Single edits to a minibinder against a Gemella CYTH domain-containing protein

The target was a CYTH domain-containing protein from Gemella, with the sequence: MENIEIEFKNLLTEQEYTRIYDYYKLSNCPDILNVNHYYDTKNYELKNNNCAFRIRISNLLREMTLKIKRDKGNLEINVPVSSEKIPEIISLENLPLEIQEKLKLFKIKDELKLINKIETIRKELKLEKGLLVLDKTTYINNIEDYELEFEVFDYLEGKKEFLSILNNLSLERKKAIPKIARAEHYKKNIQ

The starting design was a 63-residue minibinder: SIEEVYRIAYDLYFGLKRGELDPEAYQKFLRMVKEFLENPSTPEEKKERLRSNLKRIESLEKR

A model of the two together, with the target as the first chain:
């Protein structure tokens, strides 16, 4: 299933995370526990084509996602999965046809290898112009960071509300690179 | 109003992400988008936003 995902991301200090959490009373929202398993070829062909592939297992859903970076939003291909099994290697022929077709456009022929695992405790709250998402993420070696995401349907109205949230809560604008990029950076720094 | 179309699109988008479709709201959305796109007085930037909204809603609905 193809979707264009538009979101604004902001890295947070722990104090900013707590401020958002308390202001919106997110203790009243259920936790979404996401375990993301990211894959790439041995030569990082997905990364080199501005793509990412993951299998997400959570308390709400299980799905494969191919993300393709675009100028406005990301193209996402989401395919539900029934198994909690997380293989170390995925042969391309075992991927859903929709994902295989996209990988063929990038001329990717190598198998996918598990490269990283990211665990996120997420809170979500629907606001007037978008979905507020508050993440506490654990990476390799128990490194943690905090992130605000604001997923929007309309870019301009969503951006206005996102900037208003930052201003009203005195949050510093700190643009965030994708979680997988941060995860790979943390891994590289350990080794 | 065109702002009403944007609000309907917002509700449809997040509903469809949860596997929920309001068929009457969907048909109203399609009808209103067509009316604004065919109206010469609708500014081009707003038409482009409506085309983007339409594409995103239809992609999720085909599931």
């Amino acid at each position: 299933m193809e979707n264009i995902e538009i979101e604004f991301k902001n890295l947070l200090t722990e104090q900013e995370y707590t401020r958002i959490y308390d202001y919106y009373k997110l203790s009243n929202c259920p936790d979404i526990l996401n375990v993301n398993h990211y894959y790439d070829t041995k030569n990082y062909e997905l990364k080199n084509n501005n793509c990412a592939f993951r299998i997400r297992i959570s308390n709400l859903l299980r799905e494969m996602t191919l993300k393709i970076k675009r100028d406005k939003g990301n193209l996402e291909i989401n395919v539900p999965v029934s198994s909690e099994k997380i293989p170390e290697i995925i042969s391309l022929e075992n991927l859903p046809l929709e994902i295989q077709e996209k990988l063929k456009l990038f001329k990717i022929k190598d198998e996918l290898k598990l490269i990283n695992k990211i665990e996120t405790i997420r809170k979500e709250l629907k606001l007037e112009k978008g979905l507020l998402v508050l993440d506490k993420t654990t990476y390799i070696n128990n490194i943690e960071d905090y992130e605000l995401e604001f997923e929007v349907f309309d870019y301009l109205e969503g951006k206005k509300e996102f900037l208003s949230i930052l201003n009203n809560l005195s949050l510093e604008r700190k643009k965030a690179i994708p979680k997988i990029a941060r995860a790979e950076h943390y891994k590289k720094n350990i080794q | 109003s065109i702002e009403e179309v944007y609000r309907i699109a917002y509700d449809l988008y997040f509903g469809l992400k949860r596997g929920e479709l309001d068929p009457e709201a969907y048909q109203k959305f399609l009808r209103m988008v067509k009316e604004f796109l065919e109206n010469p007085s609708t500014p081009e930037e707003k038409k482009e936003r409506l085309r983007s909204n339409l594409k995103r809603i239809e992609s999720l609905e085909k599931r």

All structures and outcomes described here were predicted by computation, and none was measured in an experiment.

The edit Y13F, in helix 1 of the binder, underperformed the starting design in silico. Y13 had hydrogen-bonded to target N3 and E151 while its ring lay against target F153. Phenylalanine keeps the ring but lacks the hydroxyl, and the variant could not be placed reliably on the target, suggesting that the hydroxyl helped fix this binding arrangement. The starting design remained the current lead.

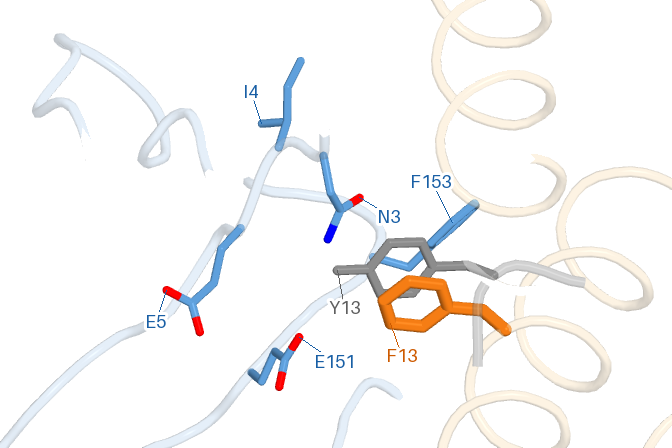
Y13F near target N3, E151 and F153, with the old side chain in gray, the new one in orange and target residues in blue. Throughout, dashed lines are the polar contacts of just the one model drawn; the text goes by what most predictions agree on, which may be fewer bonds.

K55E, in helix 3, left the modelled interface about as good as before and was not kept. Neither side chain made steady contact with the target, which probably explains why the charge reversal was tolerated. Elsewhere, binder R18 no longer sat near the like-charged target K126, with no evident benefit.

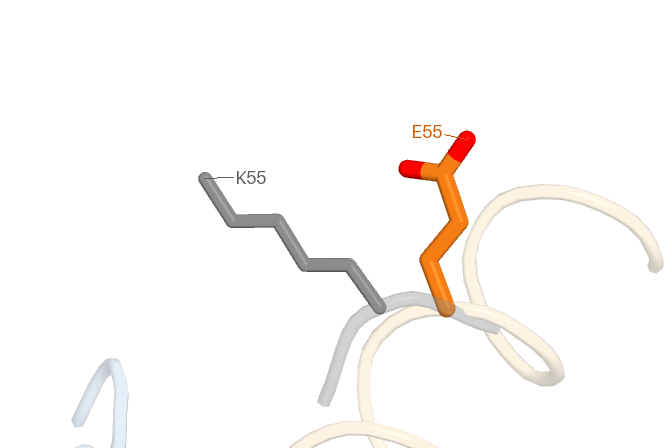
K55E, with no target residue close enough to be drawn.

With F14L, in helix 1, the design performed on a par with the current lead in silico. F14 had rested against target L131 and E151, whereas the smaller leucine found no stable partner and the binder adopted a different pose. The tie therefore did not show that leucine could do the ring's job, and F14 stayed.

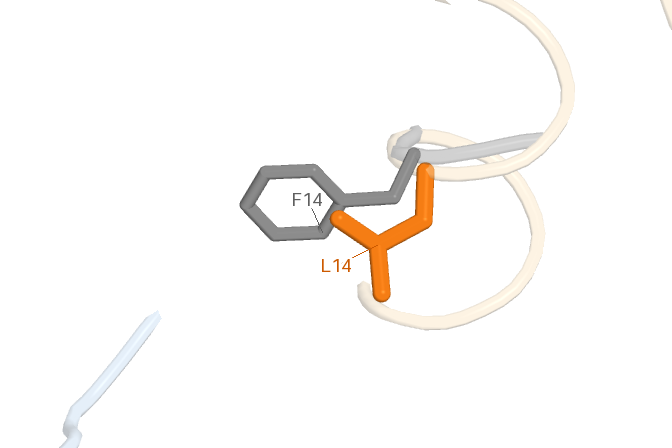
F14L, with the old binder laid onto the new pose and no target residue near enough to be drawn.

The helix 3 edit R49K made no appreciable difference in silico and was set aside. Arginine had lain against target D154 and formed salt bridges with it and target E157, while lysine retained only the bridge to D154. A positive charge near D154 may have been enough here.

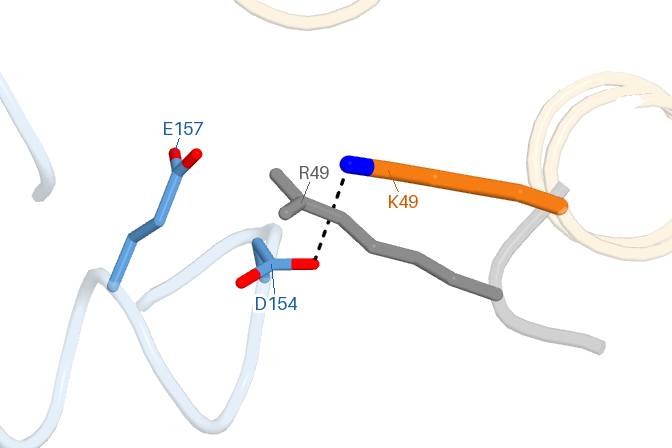
R49K beside target D154 and E157.

The modelled interface deteriorated with I57E, also in helix 3. I57 had been in contact with target F153, and the glutamate variant had no dependable placement. A carboxylate is costly to bury against a nonpolar ring, so this site probably needed a hydrophobic side chain.

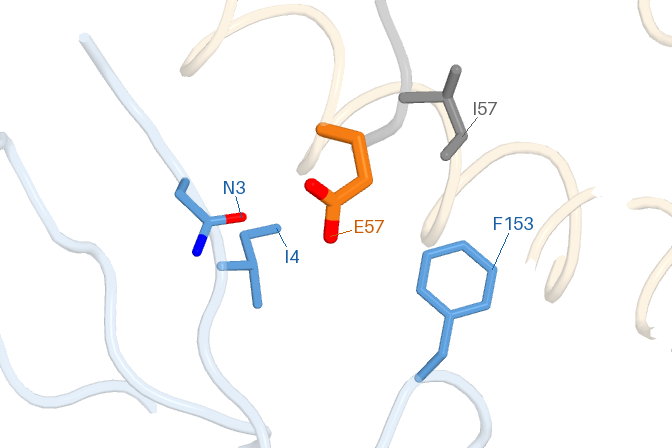
I57E, with the variant laid onto the earlier design's pose near target N3, I4 and F153.

K17E, in helix 1, underperformed the current lead in silico. The lysine had formed a salt bridge with target E151, and after the charge reversal the binder's position became uncertain. The likely cause was an attraction turned into a repulsion between acidic side chains.

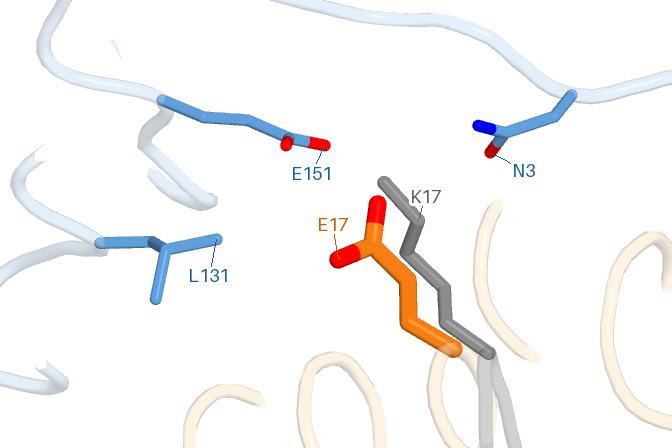
K17E near target N3, L131 and E151.

When L60D was introduced in helix 3, the modelled interface deteriorated. L60 had leaned on target N3, and no trustworthy complex emerged with aspartate. The short, charged side chain presumably could not replace leucine's nonpolar surface.

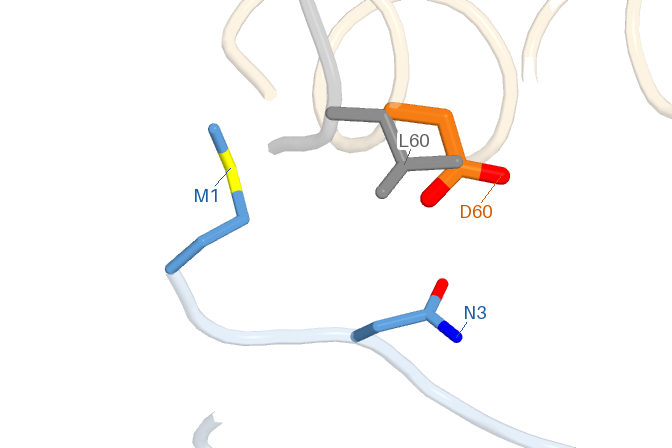
L60D beside target M1 and N3.

L60Y, at the same position, also underperformed in silico. Once again the contact with target N3 gave way to an uncertain pose. Tyrosine offers ample nonpolar surface but is larger and more rigid, so the two variants together suggested that leucine's size and shape mattered. L60 was retained.

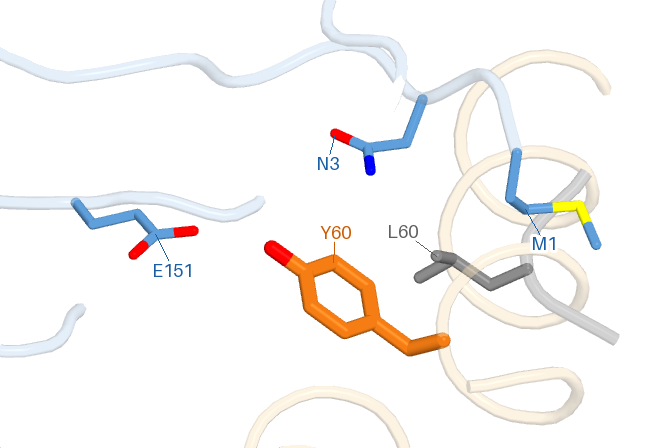
L60Y near target M1, N3 and E151.

The helix 1 variant A9V underperformed the current lead in silico. The methyl group of A9 had touched target F153, and with valine the binder was not docked with confidence. There may have been no room for a branched side chain, and valine is also less suited to a helix than alanine.

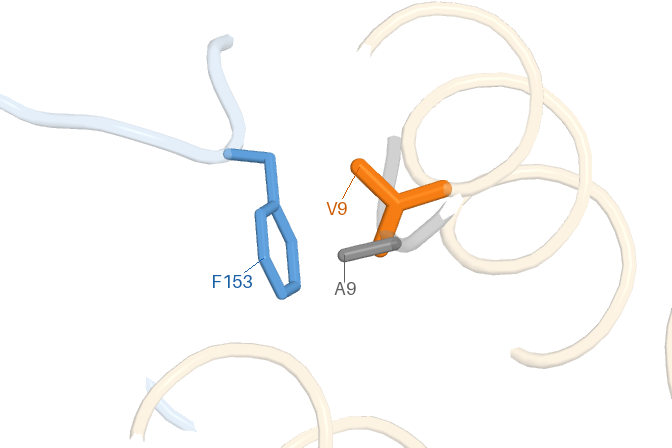
A9V next to target F153.

Y13E came out roughly level with the current lead in silico and was not adopted. Tyrosine's contacts with target N3, E151 and F153 disappeared, glutamate made no lasting ones, and the binder settled into another pose. Y13 was thus apparently dispensable in a different arrangement, which said little about its value in the original one.

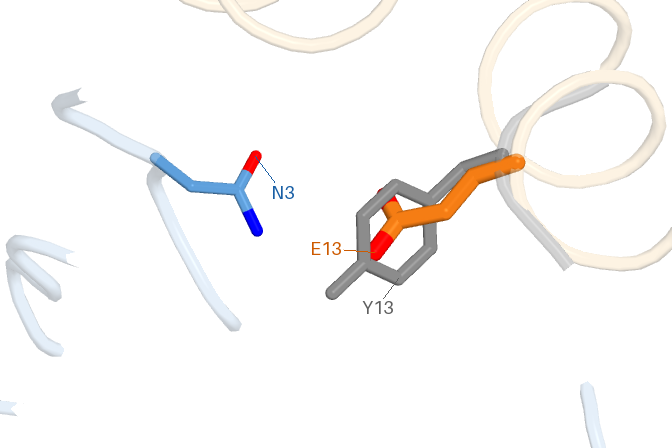
Y13E near target N3, with the old binder laid onto the new pose.

With R56K, in helix 3, the modelled interface improved, and the variant became the current lead. Arginine had hydrogen-bonded to the backbone of target I4 and F153 and lain against F153. Lysine kept the interactions with F153 and gave up the bond to I4. Elsewhere, binder R7 gained a hydrogen bond to the backbone of target E128 but approached the like-charged target K129, and binder R18 was no longer close to target K126. The local contacts alone did not explain the gain, although the slimmer lysine may have let the binder seat itself better.

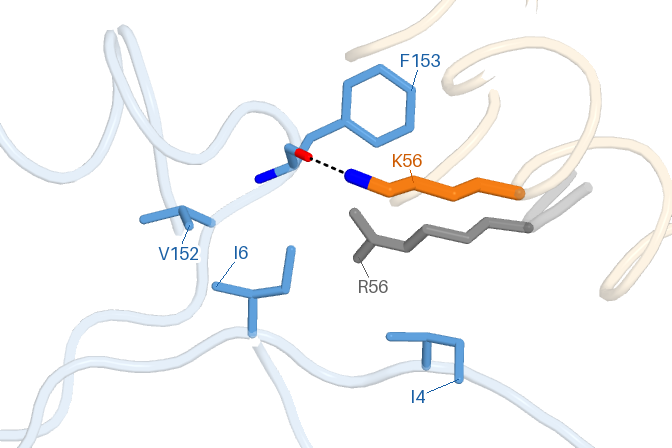
R56K among target I4, I6, V152 and F153.

Y10R, in helix 1, outperformed the current lead in silico and was carried forward alongside R56K. Tyrosine had lain across target K126, E128, K129, G130 and F153, with hydrogen bonds to the backbone of L127 and G130. Arginine instead formed salt bridges with target E128 and E157, bonded to the E128 backbone, and ran alongside K129, F153 and E157. Binder R7 lost its backbone bond and its proximity to target K129, and binder D11 lost its salt bridge with target K126. A long cationic side chain that reached both glutamates probably suited this acidic patch better than a neutral ring.

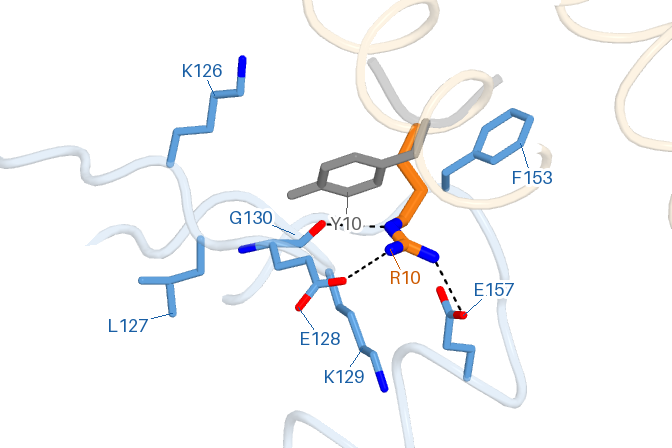
Y10R with target K126 to G130, F153 and E157.

F14W caused the modelled interface to deteriorate and was dropped. In the current lead, F14 fitted against target G130, L131, E151 and V152. Tryptophan kept these neighbours and added target K126, while binder R63 gained contact with target M1 and binder R49 lost its salt bridge with target E157. The bulkier ring may have shifted the binder enough to cost more than the added contacts supplied.

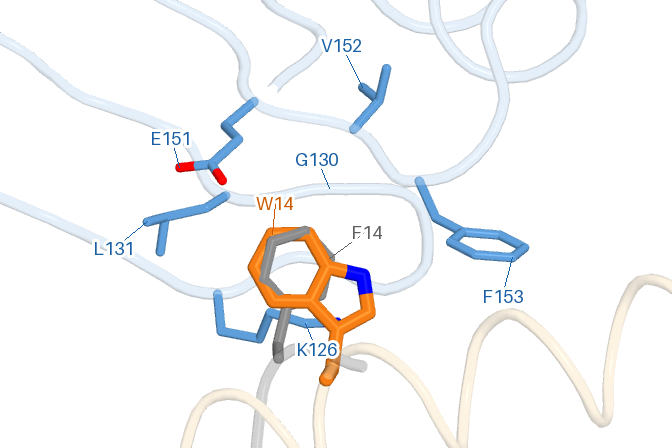
F14W against target K126, G130, L131, E151 and V152.

After S59L, in helix 3, the modelled interface was neither clearly better nor worse. S59 had no consistent target contact in the current lead, whereas leucine reached target E2 and N3, and binder R63 again met target M1. Extra nonpolar surface against these polar residues apparently contributed little, and serine was kept.

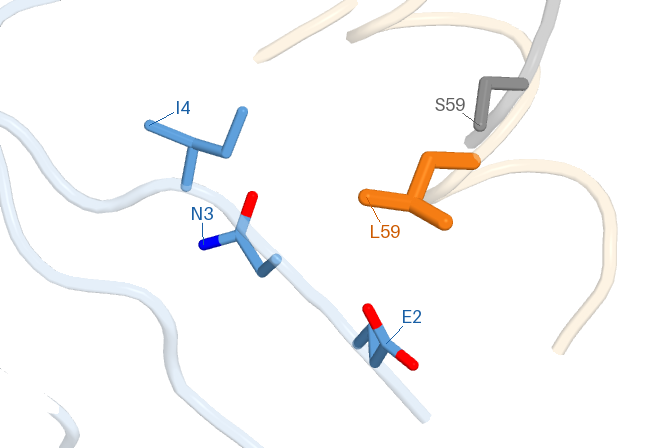
S59L beside target E2, N3 and I4.

R63Q, in the loop at the binder's C terminus, outperformed the current lead in silico by a large margin and took its place. Arginine had touched target E2 and hydrogen-bonded to its backbone. Glutamine preserved both interactions and also lay against target M1. The shorter, neutral amide may have fitted the start of the target strand more snugly. The contacts did not fully explain so large a gain, since R63 had reached M1 in other variants without an overall benefit.

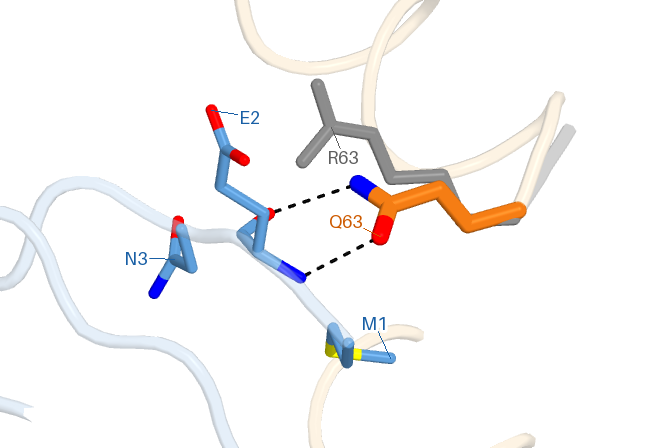
R63Q near target M1, E2 and N3.

The modelled interface deteriorated under Q63Y, so glutamine stayed. Tyrosine maintained the contact with target M1 and the hydrogen bond to the backbone of target E2, but no longer nestled against E2. This suggested that fitting both residues at once mattered, and that a flexible amide did so better than a rigid ring.

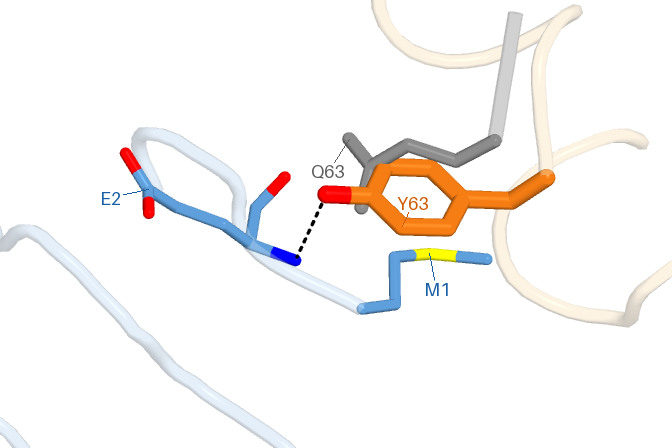
Q63Y beside target M1 and E2.

Y13F, now made on the current lead, underperformed it severely in silico. Phenylalanine still met target F153, but the hydrogen bond to target N3 was gone, as was a salt bridge between binder K17 and target E5. Since the edit removed only the hydroxyl, and had also been unfavorable in the starting design, that group probably helped align the neighbouring polar contacts in this pose. Y13 was retained.

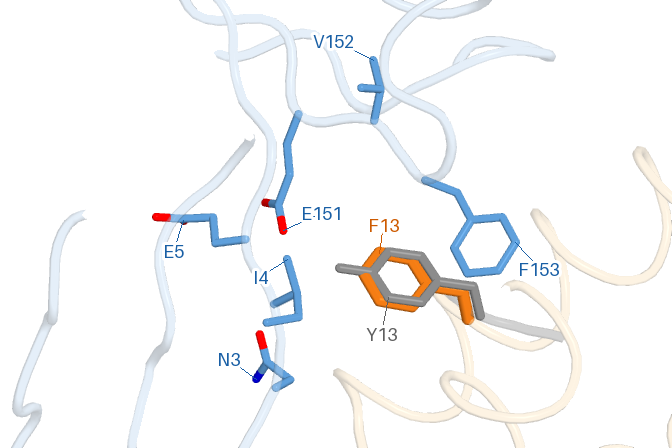
Y13F near target N3, E5, E151 and F153.

The best design overall carried Y10R, R56K and R63Q. It far outperformed the starting design in silico, and its interface was predicted with confidence. Its sequence was: SIEEVYRIARDLYFGLKRGELDPEAYQKFLRMVKEFLENPSTPEEKKERLRSNLKKIESLEKQ

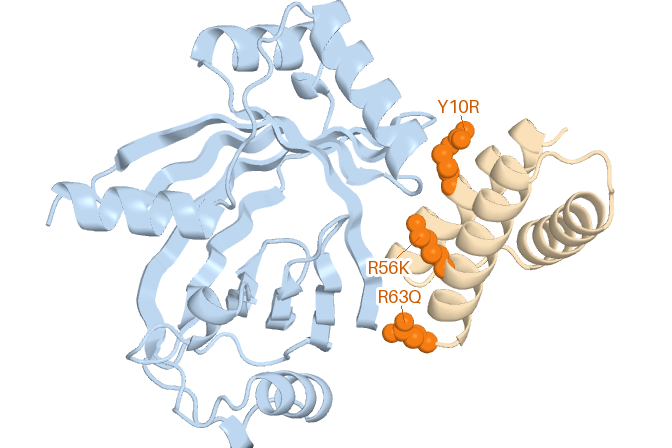
The whole final complex, with the target in pale blue, the binder in pale orange and the side chains that differ from the start as orange spheres.

Taken together, the predictions favored a binder that surrounded target F153 from helices 1 and 3, using A9, R10, Y13, N53, K56 and I57. Within that group they preferred a small side chain at position 9, a hydrophobic one at 57, lysine over arginine at 56 and, in this pose, a tyrosine at 13 whose hydroxyl reached target N3. Nearby, binder F14 covered target G130, L131, E151 and V152. Around this core the predictions favored positive charges facing the target's acidic residues, with binder R10 paired to E128 and E157, K17 to E5 and E151, and R49 to D154 and E157, although lysine did about as well at 49. Binder D11 supplied the opposite pairing with target K126, which was present again in the final complex. Along target M1 to N3, the preferred binder residues were leucine at 60 and glutamine at 63.

The predictions disfavored acidic residues at binder positions 17, 57 and 60, added bulk at 9, 14 and 60, tyrosine at 63, and phenylalanine at 13. The edits tried at 55 and 59 made little difference. Overall, close fit and matched charges served the modelled interface better than larger side chains or additional contacts alone.